# A Nanobody Against a Bacillus DUF1798 Protein

The target was a DUF1798 family protein from Bacillus, or possibly one domain of it, and the binder was a nanobody of 124 residues. All structures and binding effects here are model predictions, and experiments might show otherwise.

Target: MKNSQALMYTKQLETLLLEIDDIYEKTRDSKEEHDFYKIIEPFVNHAIELSSKWREAIDVIIAERSTYFIGERQLDQIQDNISKLSVQAFHYMTSYKLFKSYLQSTKFLLTTIIRQLQR

Starting nanobody: QVQLVESGGGLVQAGGSLRLSCAASRRLSYSSAMAWFRQAPGKEREFVAKIALRDGSTTYGDSVKGRFTISRDNAEYLVYLQMDSLKPEDTAVYYCAAQLVAIADVSAETFFYWGQGTQVTVSS

Computed backbone of the complex, before any changes:
């Protein structure tokens, strides 16, 4: 079902945000620099691929249901945030306040979408 | 944060068997892989075995092929290393490790999470 596929990808993005947060906390504590080709690039590519699959699935649902209302700007914001956070999590100098703010706002939007998909 | 905890180490006679376990404090993504490394005194850390969580595919170091088997529990948080036909050369601290995303490169620097290790001692 198209709705179940969109729900699956949205939940996978929620899990990805937990992973991003865990990476950031560990990186901040250790202050280690990570190998770009062996650690950072594979993870960032995965995050971008997942958000792209998610966007394709969500766009189908929105096109088919007039009762779902999520703005294109909010969907773009989710993708932008995931791309930025997936890289920033590996840099210990990333602002804690800004990182957590974008993380929390993205999680809020994903949670809202999940609730709409489950109606 | 994800924590990896090894158990099952100990003393065993040559020719014997041991089963190591690794528990993850939180479910890892299907895209991840879990692995075992070992480090003998005075030696560098050596890759032992890896299992990709998506499809269960496995990779083994040359020195353990045919003797060791990596597997996972359907409960999703446990990975095992069955070690058979043990030799004194297998004596080492065994570490559980995880790649954030499974890739073919098994060098230690591709693994983001590490456990604290469990001692395996094989007496002759």
């Amino acid at each position: 079902m198209k709705n179940s596929q969109a729900l699956m990808y949205t939940k996978q993005l929620e899990t990805l945000l937990l992973e991003i947060d865990d990476i950031y906390e560990k990186t901040r504590d250790s202050k280690e620099e990570h190998d770009f080709y062996k650690i950072i690039e594979p993870f960032v590519n995965h995050a971008i691929e997942l958000s792209s699959k998610w966007r394709e699935a969500i766009d189908v649902i929105i096109a088919e249901r007039s009762t779902y209302f999520i703005g294109e700007r909010q969907l773009d914001q989710i993708q932008d945030n995931i791309s930025k956070l997936s890289v920033q999590a590996f840099h210990y100098m990333t602002s804690y306040k800004l990182f957590k703010s974008y993380l929390q706002s993205t999680k809020f939007l994903l949670t809202t979408i999940i609730r709409q998909l489950q109606r | 944060q994800v924590q990896l905890v090894e158990s099952g180490g100990g003393l065993v006679q040559a020719g014997g068997s041991l089963r190591l376990s690794c528990a993850a404090s939180r479910r890892l993504s299907y895209s991840s892989a879990m692995a075992w490394f070992r480090q003998a005194p005075g030696k560098e850390r050596e890759f032992v075995a890896k299992i990709a969580l998506r499809d269960g595919s496995t990779t083994y170091g040359d020195s353990v092929k045919g003797r060791f088997t990596i597997s996972r529990d359907n409960a999703e948080y446990l990975v095992y290393l069955q070690m058979d036909s043990l030799k004194p050369e297998d004596t080492a601290v065994y570490y559980c490790a995880a790649q954030l995303v499974a890739i073919a490169d098994v060098s230690a620097e591709t693994f983001f999470y590490w456990g604290q290790g469990t001692q395996v001692t094989v007496s002759s």

Numbering is sequential along each chain, following no antibody scheme.

The starting design sat on a surface of helices and loop, mainly through CDR3. Its L100, V101 and I103 covered the target's helical I23, P42, F43, H46 and F90. Binder F112 lay against target I23, K26, H34 and I39, with Y113 also on K26. Binder D105, S107, E109 and T110 surrounded the target's loop residue K38. Outside CDR3, binder R26 formed a salt bridge with target D22, and framework Q1 met target E25, K26 and D29.

## Variant 1

The substitution set S31E, E109F and F112E was predicted to underperform the starting design by far. It could not be placed reliably on the target. In CDR3, F112E put a charge into largely nonpolar surroundings, while E109F removed a salt bridge to target K38. S31 in CDR1 had only grazed target H46. Either CDR3 change could plausibly account for the loss.

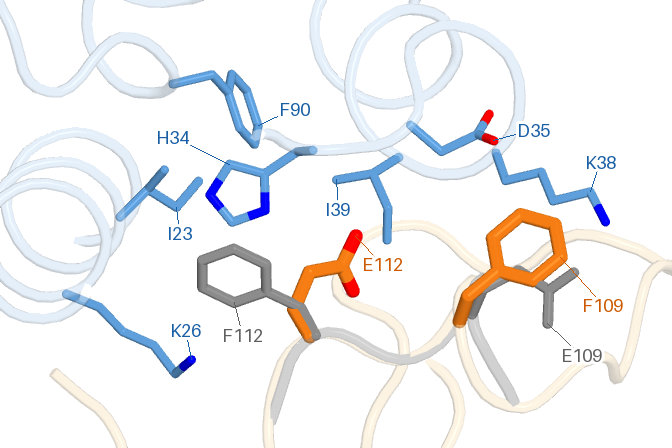
F112E and E109F overlaid on the earlier pose near target I23, K26, K38 and I39, with old side chains gray, new ones orange and target residues blue. In every panel, a dashed line is a polar contact in that particular model; only those that persist from model to model count as bonds in the text.

## Variant 2

Together, I103F and S107N in CDR3 were a large predicted setback, leaving no dependable pose. I103 had rested on target P42, and S107 had hydrogen-bonded to target K38. Both replacements were bulkier and may have crowded the interface, but their effects were not separated.

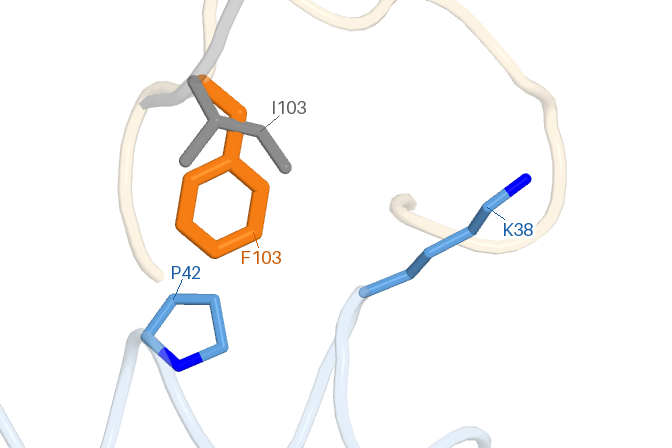
I103F overlaid on the earlier pose, with target K38 and P42.

## Variant 3

With S31G and L100G, predicted binding was greatly diminished, and the pose became uncertain. S31 had made little contact, whereas L100 had nestled against target I23, F43 and F90. Glycine leaves such a hydrophobic patch uncovered and loosens the backbone, making L100G the likelier cause.

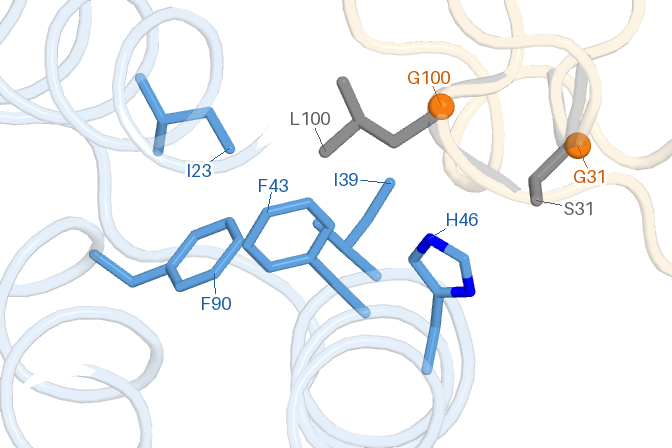
L100G and S31G overlaid on the earlier pose, with target I23, F43, H46 and F90.

## Variant 4

The set R26F, V101T and T110I fell far below the running best in prediction. No reliable complex emerged. R26F gave up the salt bridge to target D22, V101T brought a hydroxyl toward target P42, F43 and H46, and T110I put a larger nonpolar group beside target K38. Blame could not be assigned, and the starting design remained the running best.

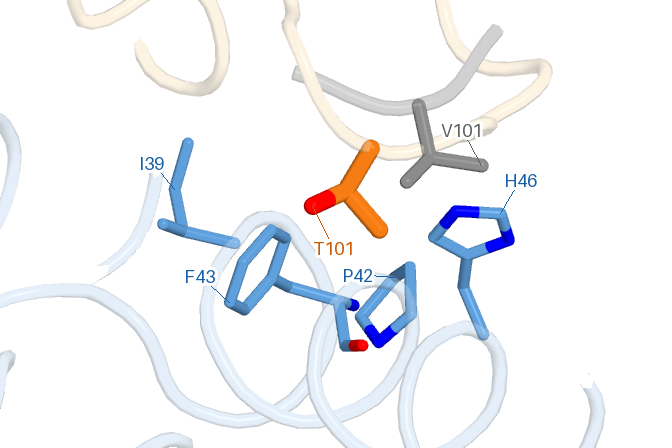
V101T overlaid on the earlier pose, with target I39, P42, F43 and H46.

## Variant 5

The pair V101T and E109D was a predicted improvement and was carried forward. The shorter D109 preserved both the packing and the salt bridge with target K38. T101 kept target P42 but lost F43 and H46, and binder D105 lost its salt bridge to K38. These contacts did not explain the gain. Threonine was evidently tolerable in this setting, which shifted suspicion in variant 4 toward R26F and T110I.

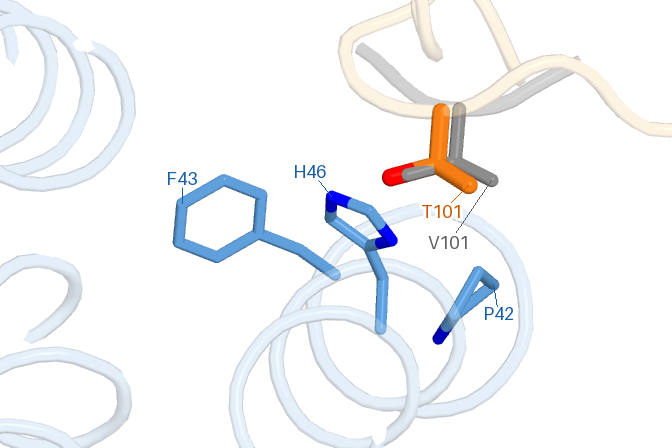
V101T with target P42, F43 and H46.

## Variant 6

With A52D, S57A and T101V, predicted binding was enhanced, and this variant became the running best. The restored valine lay against target F43 and H46 instead of P42, a reasonable match of a nonpolar side chain to ring faces. Binder S31 meanwhile lost its packing against H46. Positions 52 and 57 in CDR2 had no steady target contact before or after, but indirect effects were possible, so valine could not take sole credit.

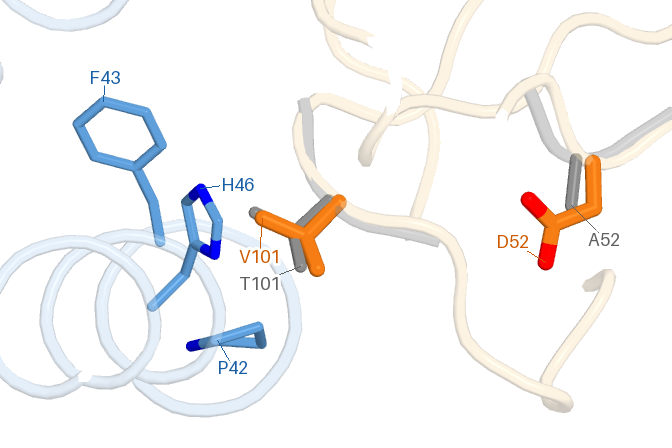
T101V and A52D, with target P42, F43 and H46.

## Variant 7

The set R26M, S29Y and F112D underperformed the running best by a wide predicted margin. Its placement was unresolved. In CDR1, R26M removed the charge paired with target D22, and S29Y replaced a small residue that had been hydrogen-bonding to target E19. F112D put a carboxylate where the ring had met target I23, K26, H34, I39 and, by this stage, F90. Any of these could have hurt.

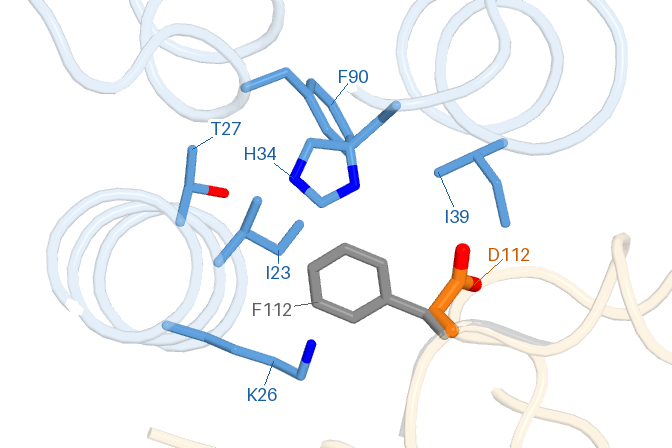
F112D overlaid on the earlier pose, with target I23, K26, H34, I39 and F90.

## Variant 8

Combining D105Y and F111L in CDR3 brought a severe predicted setback, with no trustworthy pose. In the running best, D105 only brushed target K38, and F111 only brushed target I39. Such slight contacts did not explain the loss; a change in the loop's own shape was one possibility.

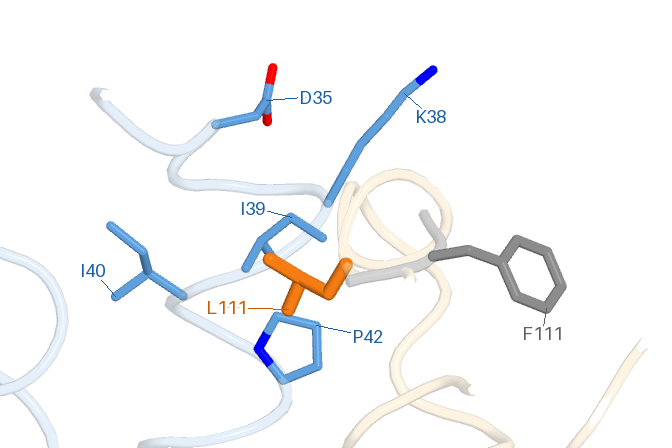
F111L overlaid on the earlier pose, with target D35, K38, I39, I40 and P42.

## Variant 9

With S29D and F111Y, predicted binding was roughly preserved, and the running best stayed unchanged. Binder residue 29 exchanged its hydrogen bond to target E19 for packing and a hydrogen bond with target H46, perhaps because like charges repel. Binder R26 gained a salt bridge to E19, and binder Q1 gained contact with target E25 and a backbone hydrogen bond to target D22. Y111 kept an aromatic ring and its faint contact with target I39. The added contacts brought no net benefit.

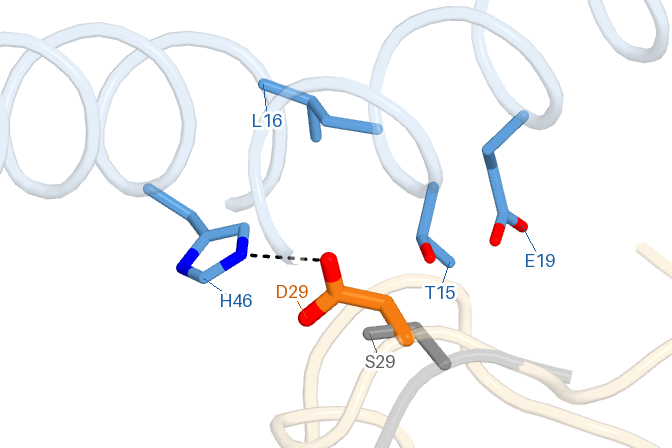
S29D with target T15, L16, E19 and H46.

## Variant 10

The single substitution Y113Q was predicted to stand far below the running best, and it lacked a reliable pose. The CDR3 tyrosine had lain against target K26. An aromatic ring offers a broad face to lysine's hydrocarbon stem, and flexible, polar glutamine probably could not supply that support.

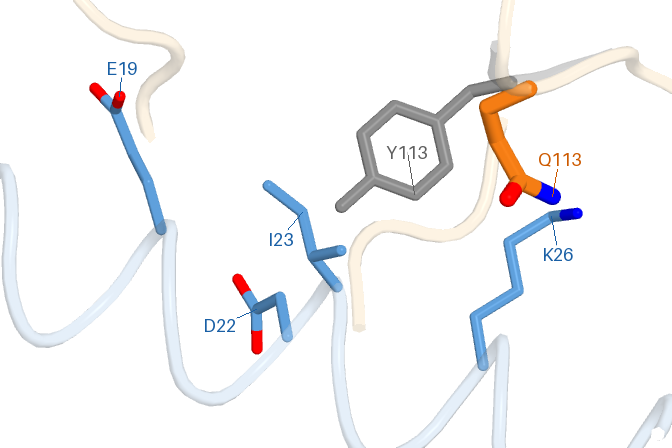
Y113Q overlaid on the earlier pose, with target E19, D22, I23 and K26.

## Variant 11

F111D alone was a large predicted setback. The complex could no longer be modelled with confidence, although F111 had scarcely reached target I39. The ring may instead have supported CDR3 itself. That would fit the tolerance of tyrosine in variant 9 and the loss with leucine in variant 8, though both had companion substitutions.

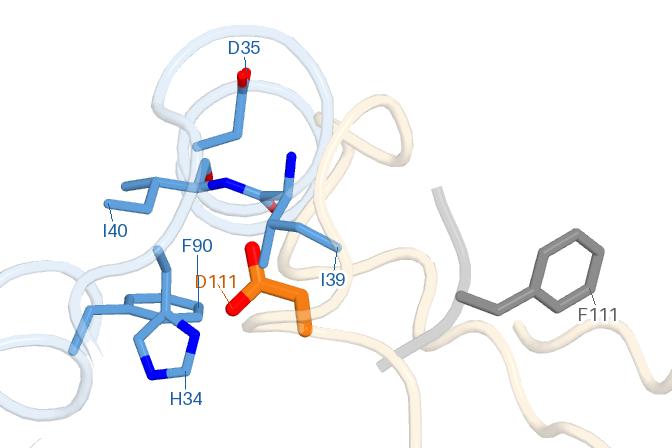
F111D overlaid on the earlier pose, with target H34, D35, I39, I40 and F90.

## Variant 12

In the F112K variant, predicted binding was sharply diminished, and no convincing pose remained. Lysine brought a positive charge among target I23, I39 and F90 and close to target K26. With the acidic replacements in variants 1 and 7, this suggested that the site disfavored charge of either sign, although only lysine was tested alone.

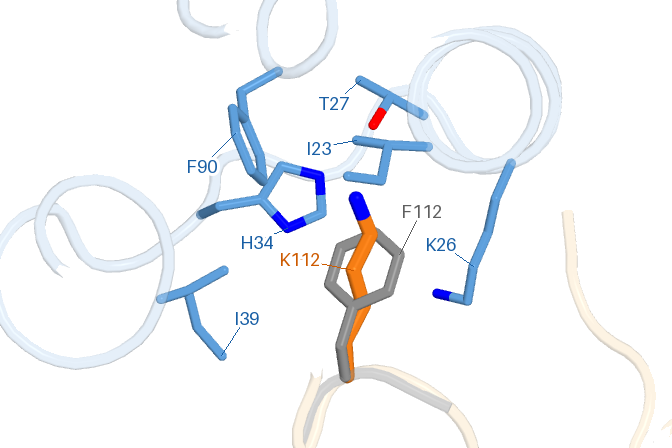
F112K overlaid on the earlier pose, with target I23, K26, H34, I39 and F90.

## Variant 13

F112I underperformed the running best by far in prediction. It did retain a pose, in which isoleucine met target K26, H34 and I39 but no longer reached I23 or F90. Nonpolar character alone therefore seemed insufficient: the site apparently needed the length and flat surface of the ring.

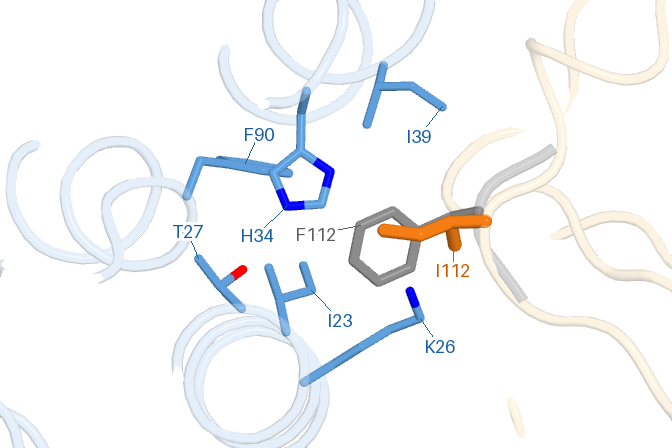
F112I with target I23, K26, H34, I39 and F90.

## Variant 14

I103R was a predicted improvement and became the running best. Isoleucine had rested on target P42, whereas arginine hydrogen-bonded to the backbone of the target's loop at Y37 and K38. Its long side chain ends in hydrogen-bond donors well suited to backbone carbonyls. The gain belonged to this one substitution and probably reflected those bonds, which the phenylalanine of variant 2 could not have offered.

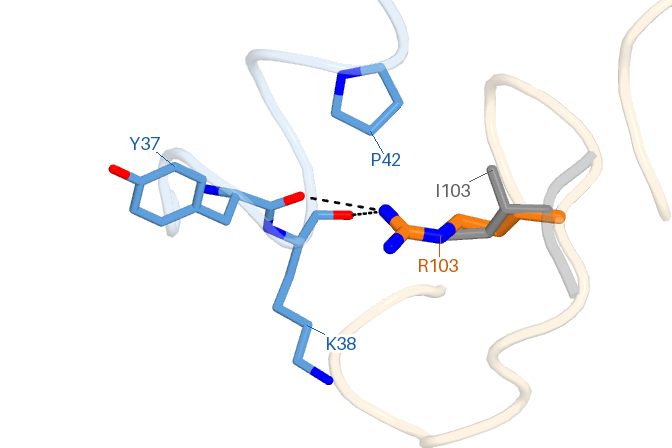
I103R with target Y37, K38 and P42.

## Variant 15

With D105M, T110I and F111M, predicted binding was greatly diminished, and the pose was indeterminate. D105 had regained its salt bridge to target K38 in the running best, and methionine could not maintain it. T110 had lightly touched target K38 and I39, and F111 only I39. Losing the acid or the ring at 111 could explain the result, though T110I had also appeared in the setback of variant 4.

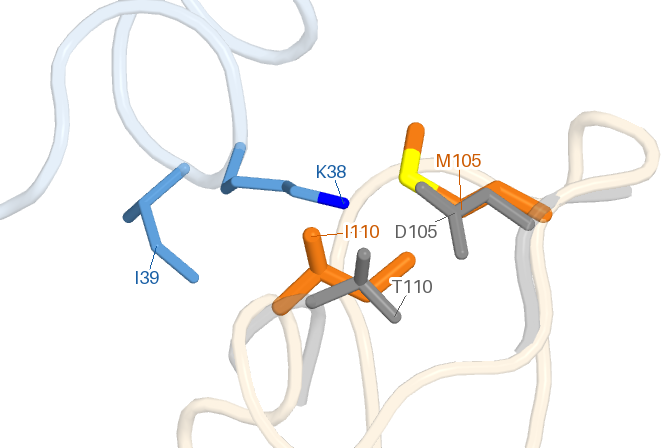
D105M and T110I overlaid on the earlier pose, with target K38 and I39.

## The final design

The best design overall was variant 14, which differed from the start by A52D, S57A, I103R and E109D. It was predicted to bind far better than the starting nanobody, with a confidently modelled interface.

Final nanobody: QVQLVESGGGLVQAGGSLRLSCAASRRLSYSSAMAWFRQAPGKEREFVAKIDLRDGATTYGDSVKGRFTISRDNAEYLVYLQMDSLKPEDTAVYYCAAQLVARADVSADTFFYWGQGTQVTVSS

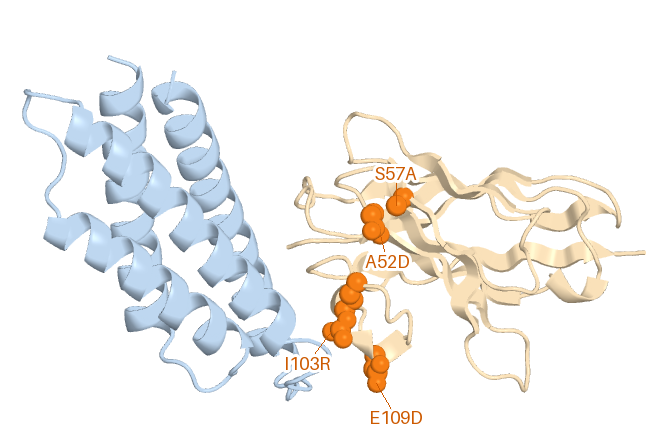
The whole final complex, with the target pale blue, the binder pale orange and side chains that differ from the start as orange spheres.

## What the target wants from a binder

The predictions favored a nonpolar, aromatic core in CDR3. Binder F112 spanned target I23, K26, H34, I39 and F90, and Y113 lay against K26; every replacement tried alone at either position was costly. Binder L100 covered target I23, F43 and F90, while V101 met F43 and H46, with threonine tolerated there in one setting. Position 111 appeared to need an aromatic ring despite little target contact.

Around this core, the predictions favored complementary polar groups. Arginine at binder position 103 reached the backbone of target Y37 and K38, and acids at 105 and 109 paired with the K38 side chain. In CDR1, R26 paired with target D22, while S29, Y30 and S31 hydrogen-bonded to target E19, Q12 and H46, respectively. Of these polar positions, only 103 was tested alone.

The predictions most clearly disfavored charge at 111 or 112 and loss of the ring at 112 or 113. On the weaker evidence of combined substitutions, they also disfavored glycine at 100, isoleucine at 110, and uncharged replacements at 26, 105 or 109.